The target, bacterial small ribosomal subunit protein bS6: MTNLYEVLFIVPPTLTDDSYKELSDKIKSTIENKHESEIVKFEEWANRKLAYTINNHKNGKYYLLETKCSPTCIKEVELILSFEKTSVLRFLIDKIAEKKVAK

The starting binder, a nanobody: EVQLVESGGGVVQPGRSLRLSCAASGFWLRSYRMHWVRQAPGKGLEWIGNINAEGRTTYNPSLKSLVTISRDDSTNTLYLQMNSLRAEDTAIYYCARGFFLSEDLLFPLYWGKGTLVTVSS

The two are predicted to dock like this:
């Protein structure tokens, strides 16, 4: 069974392109190696006005991942993000409820 | 394209109630966690509360007795009911789709232009 998840993660603005590629490739391969999994969107969430972060996290690059995968798969993604202490400043994961028509 | 449009603001007298609306397009409100936030003149953002995809609401403890967040899935509209309004409730009110880490950490991915509520006699 798969669910739709939305993941926001924040990296230092000084993270090198090579380090980001290593991180993003690890996340992508983890998802893409799972049966019935799909990356819907994986992009930098840049140049949006973030005038309302109350603490100093505005000084990073923000990435938005939208993925369809199993609860086990998203847990593996969570572990990757939590162990990347120098590359990932913060992350958040929300489950997106799909619209279902009653039978 | 995601759009959020707040409405229902205006000038009200203290003690009155007011309901704000947030019309969403480009996505289903019920699929995402949605927030209400406000910004009083000369102040930063204050988080009011949210409603998650399952309909569960969570509120700023300082406001929870004064506000109610609800959602109408058939019109894709989010609501903020405010009661017993006071002068300190004067602010621009925004609805937002995004993430919440704690009461001091809000990351609105999408938000509207806001609707002004002025509480004065």
């Amino acid at each position: 069974m798969t669910n739709l998840y939305e993941v926001l993660f924040i990296v230092p603005p000084t993270l090198t392109d090579d380090s980001y590629k290593e991180l993003s490739d690890k996340i992508k391969s983890t998802i893409e190696n799972k049966h019935e999994s799909e990356i819907v969107k994986f992009e930098e969430w840049a140049n949006r006005k973030l005038a309302y972060t109350i603490n100093n996290h505005k000084n990073g690059k923000y990435y938005l991942l939208e993925t369809k995968c199993s609860p086990t798969c998203i847990k593996e993604v969570e572990l990757i993000l939590s162990f990347e202490k120098t590359s990932v400043l913060r992350f958040l994961i929300d489950k997106i409820a799909e619209k279902k028509v009653a039978k | 394209e995601v759009q959020l449009v707040e409405s229902g603001g205006g000038v009200v007298q203290p003690g009155r109630s007011l309901r704000l609306s947030c019309a969403a397009s480009g996505f289903w409100l019920r699929s995402y966690r949605m927030h209400w936030v406000r910004q009083a003149p000369g102040k930063g953002l204050e988080w009011i509360g949210n409603i998650n995809a399952e309909g569960r609401t969570t509120y700023n403890p300082s406001l929870k007795s004064l506000v109610t967040i609800s959602r109408d899935d058939s019109t894709n509209t989010l609501y903020l009911q405010m009661n017993s309004l006071r002068a300190e409730d004067t602010a621009i009110y925004y609805c937002a789709r995004g993430f919440f880490l704690s009461e001091d950490l809000l990351f609105p991915l999408y938000w509207g232009k806001g609707t002004l509520v002025t509480v004065s006699s």

The site lay mostly on the target's β-strands. It combined a hydrophobic patch (Leu8, Ile10, Tyr62, Leu64, Leu92 and the loop residue Trp45) with charged side chains (Glu6, Arg90, Asp94, Lys95) and a loop running from Ile96 to Lys100. Every complex described here was modeled, and every binding outcome is a prediction drawn from those models, with nothing measured.

At the start, the nanobody's CDR3 covered the patch with Phe99, Leu101, Phe107 and Leu109, while its Arg97 paired with target Glu6. In CDR1, Ser31 hydrogen-bonded to target Ala97, Tyr32 rested on Ile96, and Arg33 paired with Asp94. Numbering is sequential along each chain and follows no antibody scheme. All edits were made to the binder, each time on the best design so far, called the template.

R30Q+Y110D left predicted binding unchanged. In CDR1, Arg30 had leaned against target Lys99, whereas glutamine only grazed that loop. Position 110 in CDR3 had no stable contact as either tyrosine or aspartate. Neither original side chain seemed to contribute much in this template.

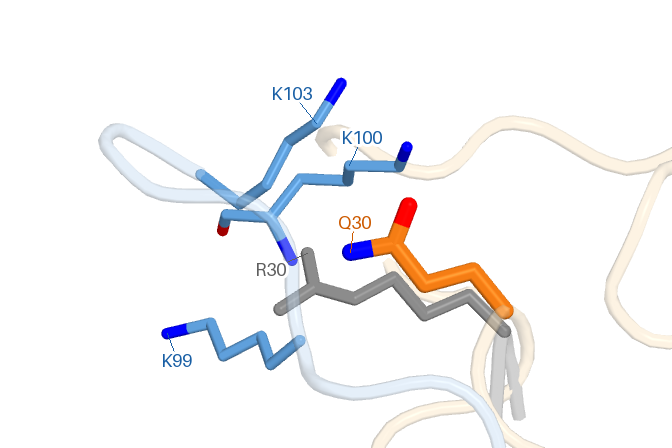
R30Q near target Lys99, Lys100 and Lys103, with the old side chain in gray, the new one in orange and target residues in blue. Throughout, dashed lines are the polar contacts of just the one model drawn; the text goes by what most predictions agree on, which may be fewer bonds.

F107V scored level with the template. The CDR3 phenylalanine had covered target Leu8, Ile10, Thr53 and Tyr62. Valine kept Leu8 and Tyr62 and picked up Trp45, which suggests that a smaller hydrophobic group could also serve here. With no gain, the edit was set aside.

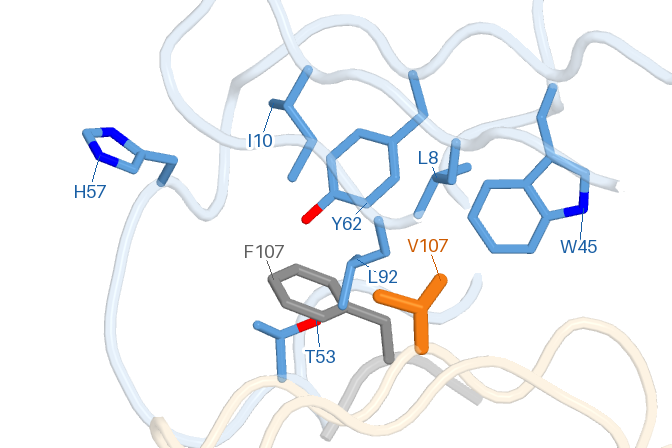
F107V among target Leu8, Ile10, Trp45, Tyr62 and Leu92.

With D104Y+L109N, predicted binding was reduced. In CDR3, Asp104 had only brushed target Ile54 and Asn55, while Leu109 had sat against Trp45. A polar amide is a poor substitute for leucine beside an aromatic ring, but the variant could not be placed reliably, and either edit could have been responsible.

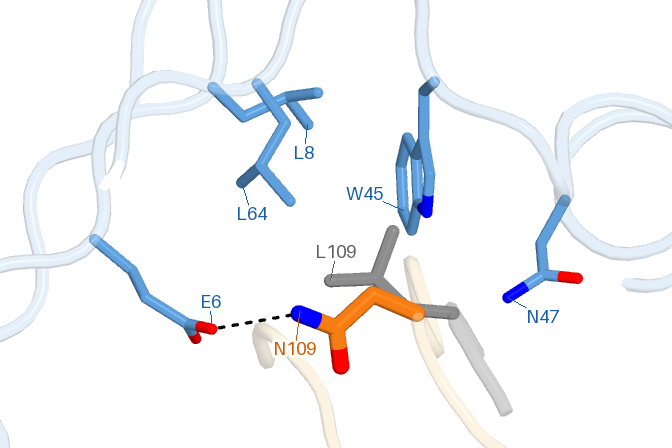
L109N with target Glu6, Leu8, Trp45 and Leu64.

W28Q made no appreciable difference in silico. The CDR1 tryptophan had scarcely reached target Lys99, and glutamine settled more closely against it, while binder Phe107 lost its contact with target Thr53. The large ring appeared dispensable, and the template stayed as it was.

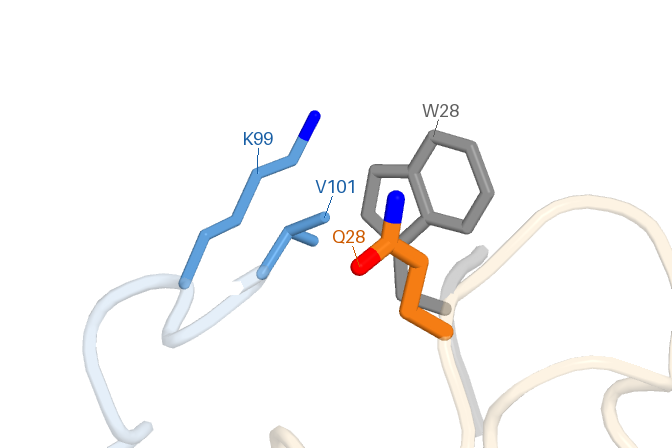
W28Q beside target Lys99 and Val101.

S31I+D104M scored about the same as the template and was not kept. Binder Ser31 had made both main-chain and side-chain hydrogen bonds to the backbone of target Ala97, and Asp104 had been peripheral. Isoleucine has no hydroxyl to offer, but the modeled placement was too uncertain to show whether anything made up for that.

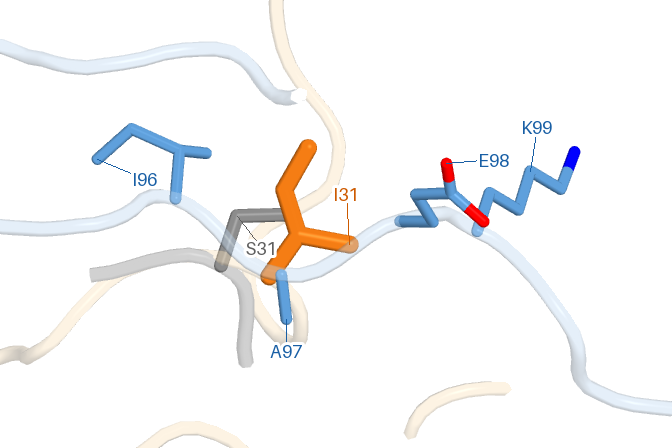
S31I alongside target Ile96, Ala97, Glu98 and Lys99.

G98E underperformed the template in silico. Gly98, in CDR3, had been in marginal contact with target Asp94. No trustworthy arrangement emerged for the variant, so the reason is an inference: glutamate may have crowded a spot suited to glycine, or brought a negative charge too near the aspartate.

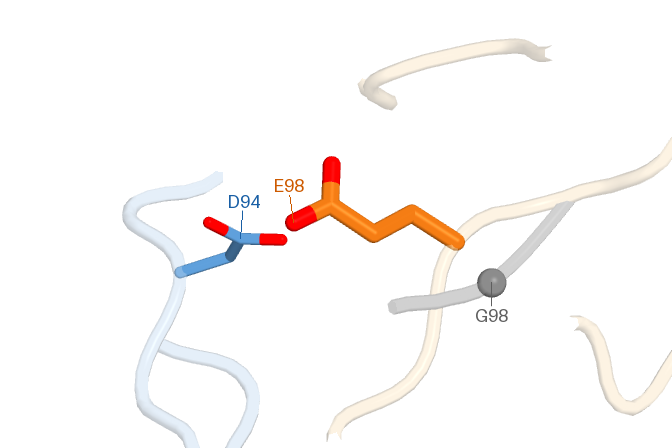
G98E near target Asp94, with the variant laid onto the template's pose.

Y32L+P108M reduced predicted binding. Binder Tyr32 had lain against target Ile96, and Pro108 in CDR3 had just reached Leu50. The design gave up both an aromatic ring and a proline's backbone constraint. Its position on the target was unresolved, leaving no contacts to tell the two effects apart.

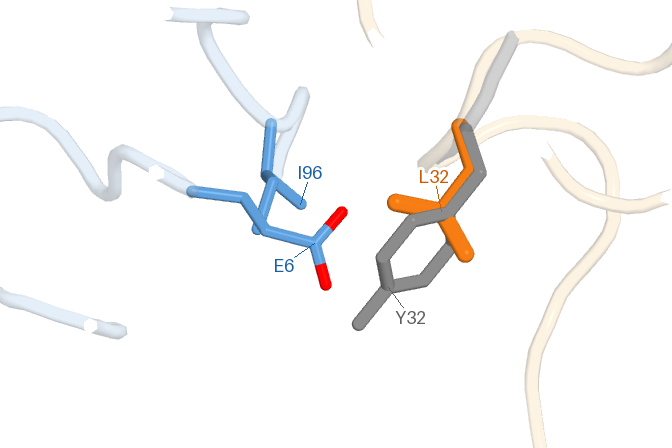
Y32L near target Glu6 and Ile96, with the variant superimposed on the template's pose.

R30S+L105E improved predicted binding and became the template. Leu105 in CDR3 had hovered near target Asn55, His57 and Arg90, a polar setting for a hydrocarbon, and glutamate formed a salt bridge with Arg90. Ser30 made only light contact with target Ala97 and Lys99, though it removed a positive charge from beside a lysine-rich loop. The salt bridge is the likelier explanation, since losing Arg30 had not helped in R30Q+Y110D, but neither edit was tested alone.

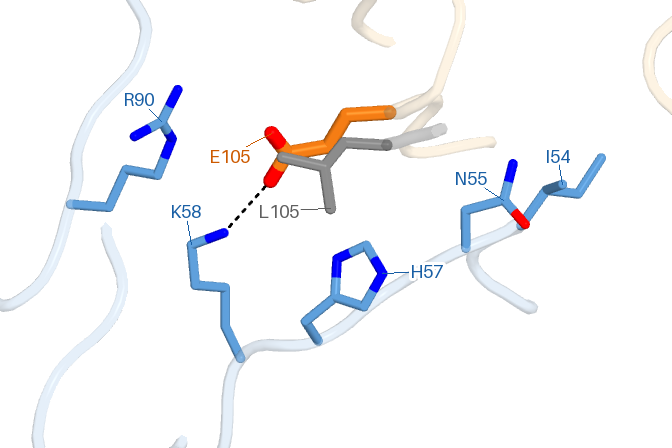
L105E with target Asn55, His57, Lys58 and Arg90.

Y32K+Y110F scored below this template. Lys32 traded tyrosine's contact with target Ile96 for a salt bridge to Glu6, and Phe110 met target Trp45 where Tyr110 had skimmed Lys41. The binder also shifted: its Arg33 gained a bridge to target Asp94, but Ser31 lost a hydrogen bond to Ala97 and Phe107 left Tyr62. The new charge pairs apparently did not repay what was disturbed.

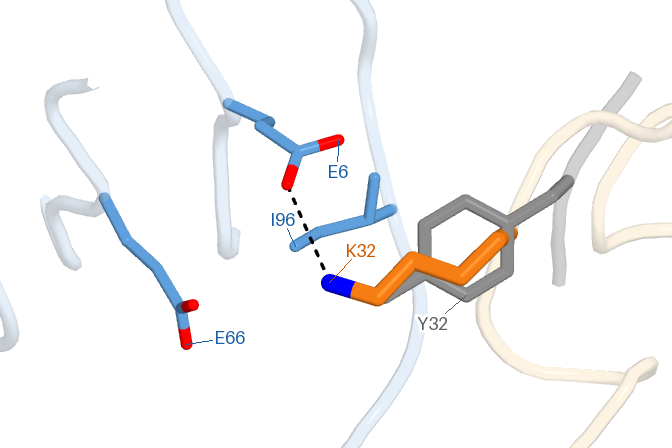
Y32K with target Glu6, Glu66 and Ile96.

P108F outperformed the template in silico and was carried forward. The residue's own contacts did not explain this, as proline had only grazed target Trp45 and Ala51, and phenylalanine was similarly loose against Leu50 and Ala51. Elsewhere, binder Tyr32 gained contact with target Glu6, and Arg33 regained the bridge to Asp94 seen at the start. The edit may have acted indirectly, by changing how CDR3 seated the binder.

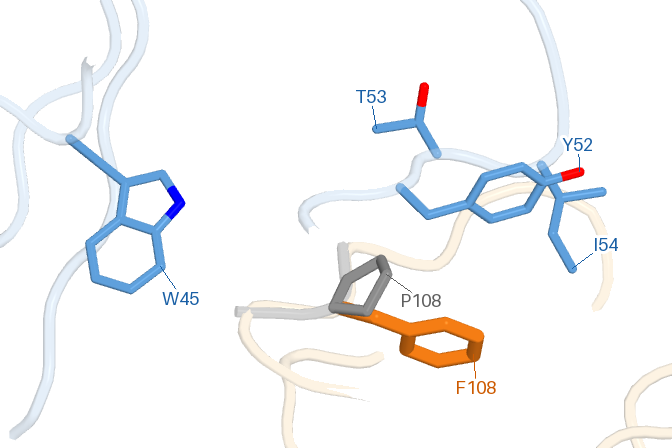
P108F near target Trp45, Tyr52, Thr53 and Ile54.

F27L+L106M scored above the template and replaced it. Position 27 in CDR1 had no lasting target contact before or after. In CDR3, Leu106 had pressed on target Ile54, whereas methionine lightly touched Thr53, Ile54 and Asn55, and binder Phe99 lost contact with target Leu64. These contacts did not account for the gain, and neither edit can take the credit alone.

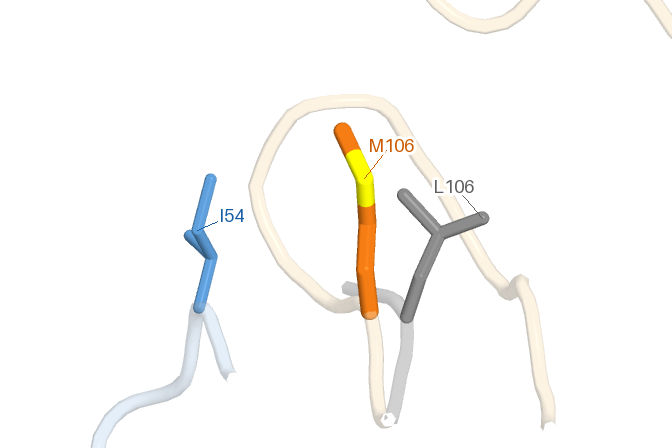
L106M beside target Ile54.

Predicted binding was reduced by L101W. The CDR3 leucine had rested on target Leu92. Tryptophan kept that contact and extended to Arg90, and binder Arg33 added packing against target Asp94. More contact was no advantage here, perhaps because the bulky ring fitted awkwardly beside the arginine that binder Glu105 engaged.

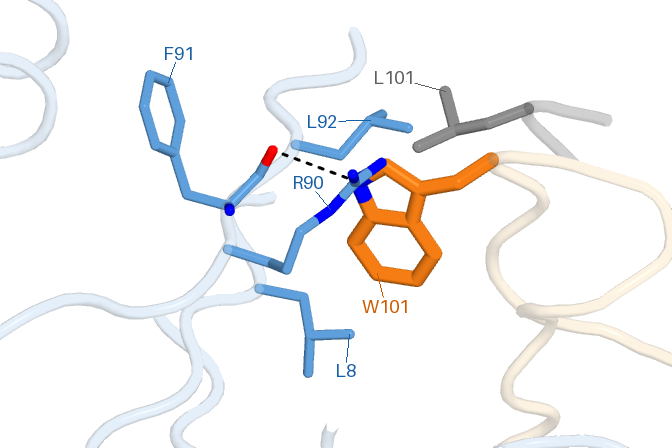
L101W with target Leu8, Arg90, Phe91 and Leu92.

A53Q+Y110L underperformed in silico. In CDR2, Ala53 had nestled against target Ile96, while glutamine instead hydrogen-bonded to the backbone of Lys95 and touched Ala97. Leu110 lost the Trp45 contact that Tyr110 made in this template. Binder Leu101 and Glu105 gained contacts, but Glu54 lost its salt bridge to target Lys95, Tyr32 left Glu6, and Phe99 left Asp94. The losses plausibly outweighed the gains, though each edit's share was unclear.

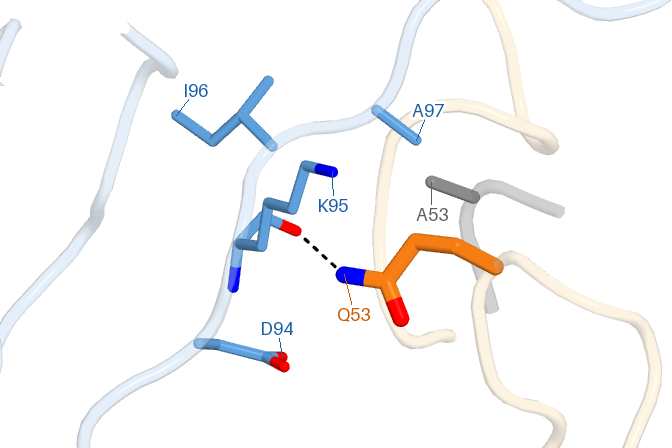
A53Q alongside target Asp94, Lys95, Ile96 and Ala97.

E105M+L109W scored far below the template. Met105 lay against target Lys58 and Arg90 but could not reproduce glutamate's salt bridge. Trp109 met the same target residues as leucine, Trp45 and Leu64, with much more bulk, and binder Phe107 exchanged target Leu92 for Trp45. A lost charge pair and crowding on the hydrophobic patch could both have contributed.

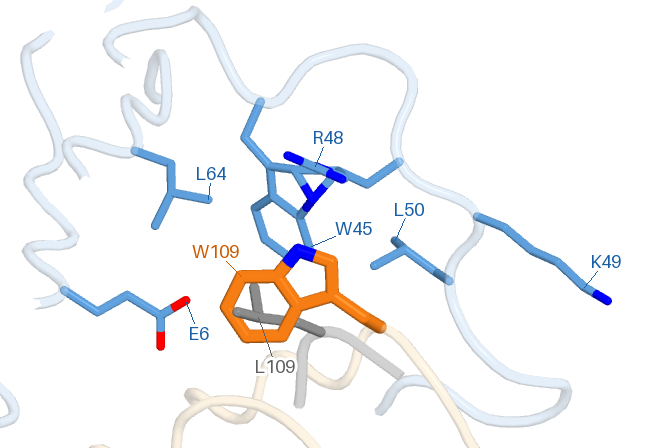
L109W among target Glu6, Trp45, Leu50 and Leu64.

Y32I sharply reduced predicted binding. Binder Tyr32 had spanned target Glu6 and Ile96, whereas isoleucine hardly reached Ile96, and the bridge from binder Glu54 to target Lys95 disappeared too. This single edit isolated the position. In keeping with the leucine and lysine designs, it suggested that tyrosine's long, flat ring supplied a fit that those side chains could not.

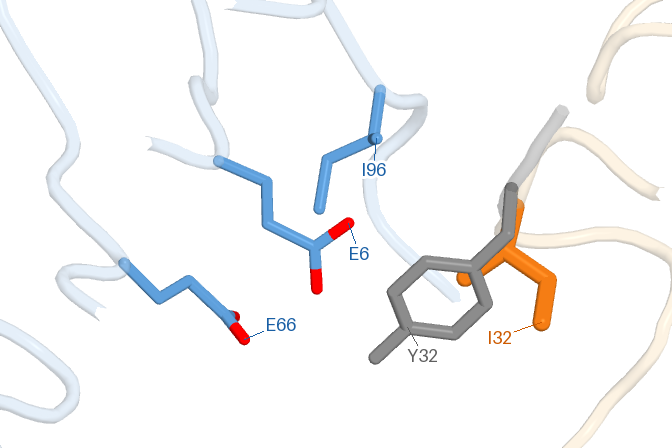
Y32I with target Glu6, Glu66 and Ile96.

R33S+E54R underperformed the template by a wide margin in silico. Ser33 retained a hydrogen bond to target Asp94 in place of arginine's salt bridge. In CDR2, Arg54 put a positive charge beside target Lys95, where glutamate had offered an opposite one. Undoing two neighboring charge pairs probably explained the drop, although their separate costs were unknown.

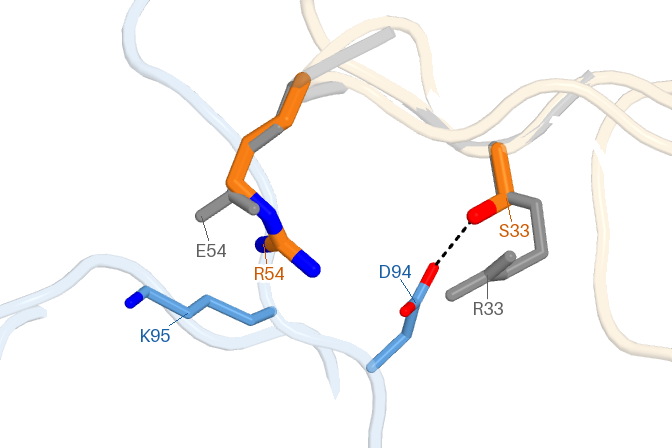
R33S+E54R with target Asp94 and Lys95.

S31M left predicted binding unchanged and was not adopted. Methionine lost serine's side-chain hydrogen bond to target Ala97, kept the bond between the two backbones, and lay along Ala97, Glu98 and Lys99. Together with the isoleucine design, this suggested that the serine hydroxyl was replaceable.

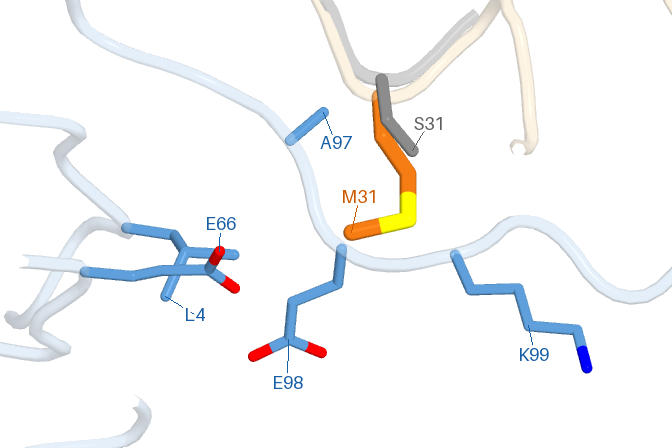
S31M near target Ala97, Glu98 and Lys99.

The best design in the series carried F27L+R30S+L105E+L106M+P108F. Its predicted binding was far above that of the start, and its interface was modeled with moderate confidence.

Its sequence: EVQLVESGGGVVQPGRSLRLSCAASGLWLSSYRMHWVRQAPGKGLEWIGNINAEGRTTYNPSLKSLVTISRDDSTNTLYLQMNSLRAEDTAIYYCARGFFLSEDEMFFLYWGKGTLVTVSS

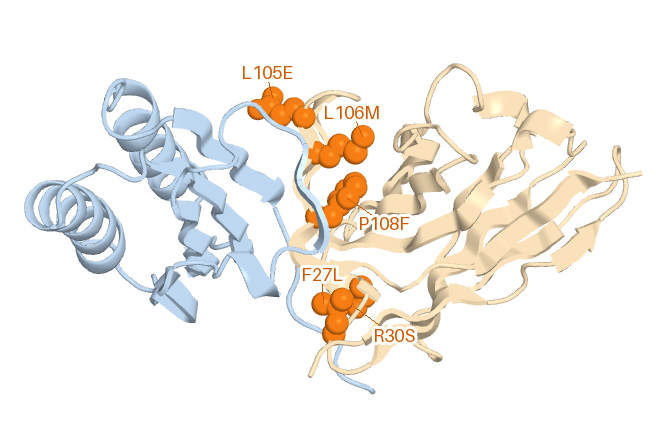
The whole final complex, with the target in pale blue, the binder in pale orange and side chains that differ from the start as orange spheres.

For this target, the predictions favored a hydrophobic CDR3 flanked by complementary charges. Binder Phe99, Leu101, Phe107 and Leu109 covered the patch around target Leu8, Trp45, Tyr62 and Leu92. Arginines at binder positions 33 and 97 met target Asp94 and Glu6, while glutamates at 54 and 105 met Lys95 and Arg90, and framework Asp73 paired with Lys100. Single edits gave the clearest support to tyrosine at 32, glycine at 98, leucine at 101 and phenylalanine at 108, the last despite little direct contact. Leu27 and Met106 were favored as a pair, for reasons the contacts did not reveal.

Binder positions 28 and 31 tolerated quite different side chains, and 107 accepted a smaller hydrophobic one. The predictions argued against replacing Tyr32, putting glutamate at 98 or enlarging Leu101 to tryptophan. On the weaker evidence of paired edits, they also disfavored a polar or very bulky residue at 109, and removing or reversing the charges at 33, 54 and 105.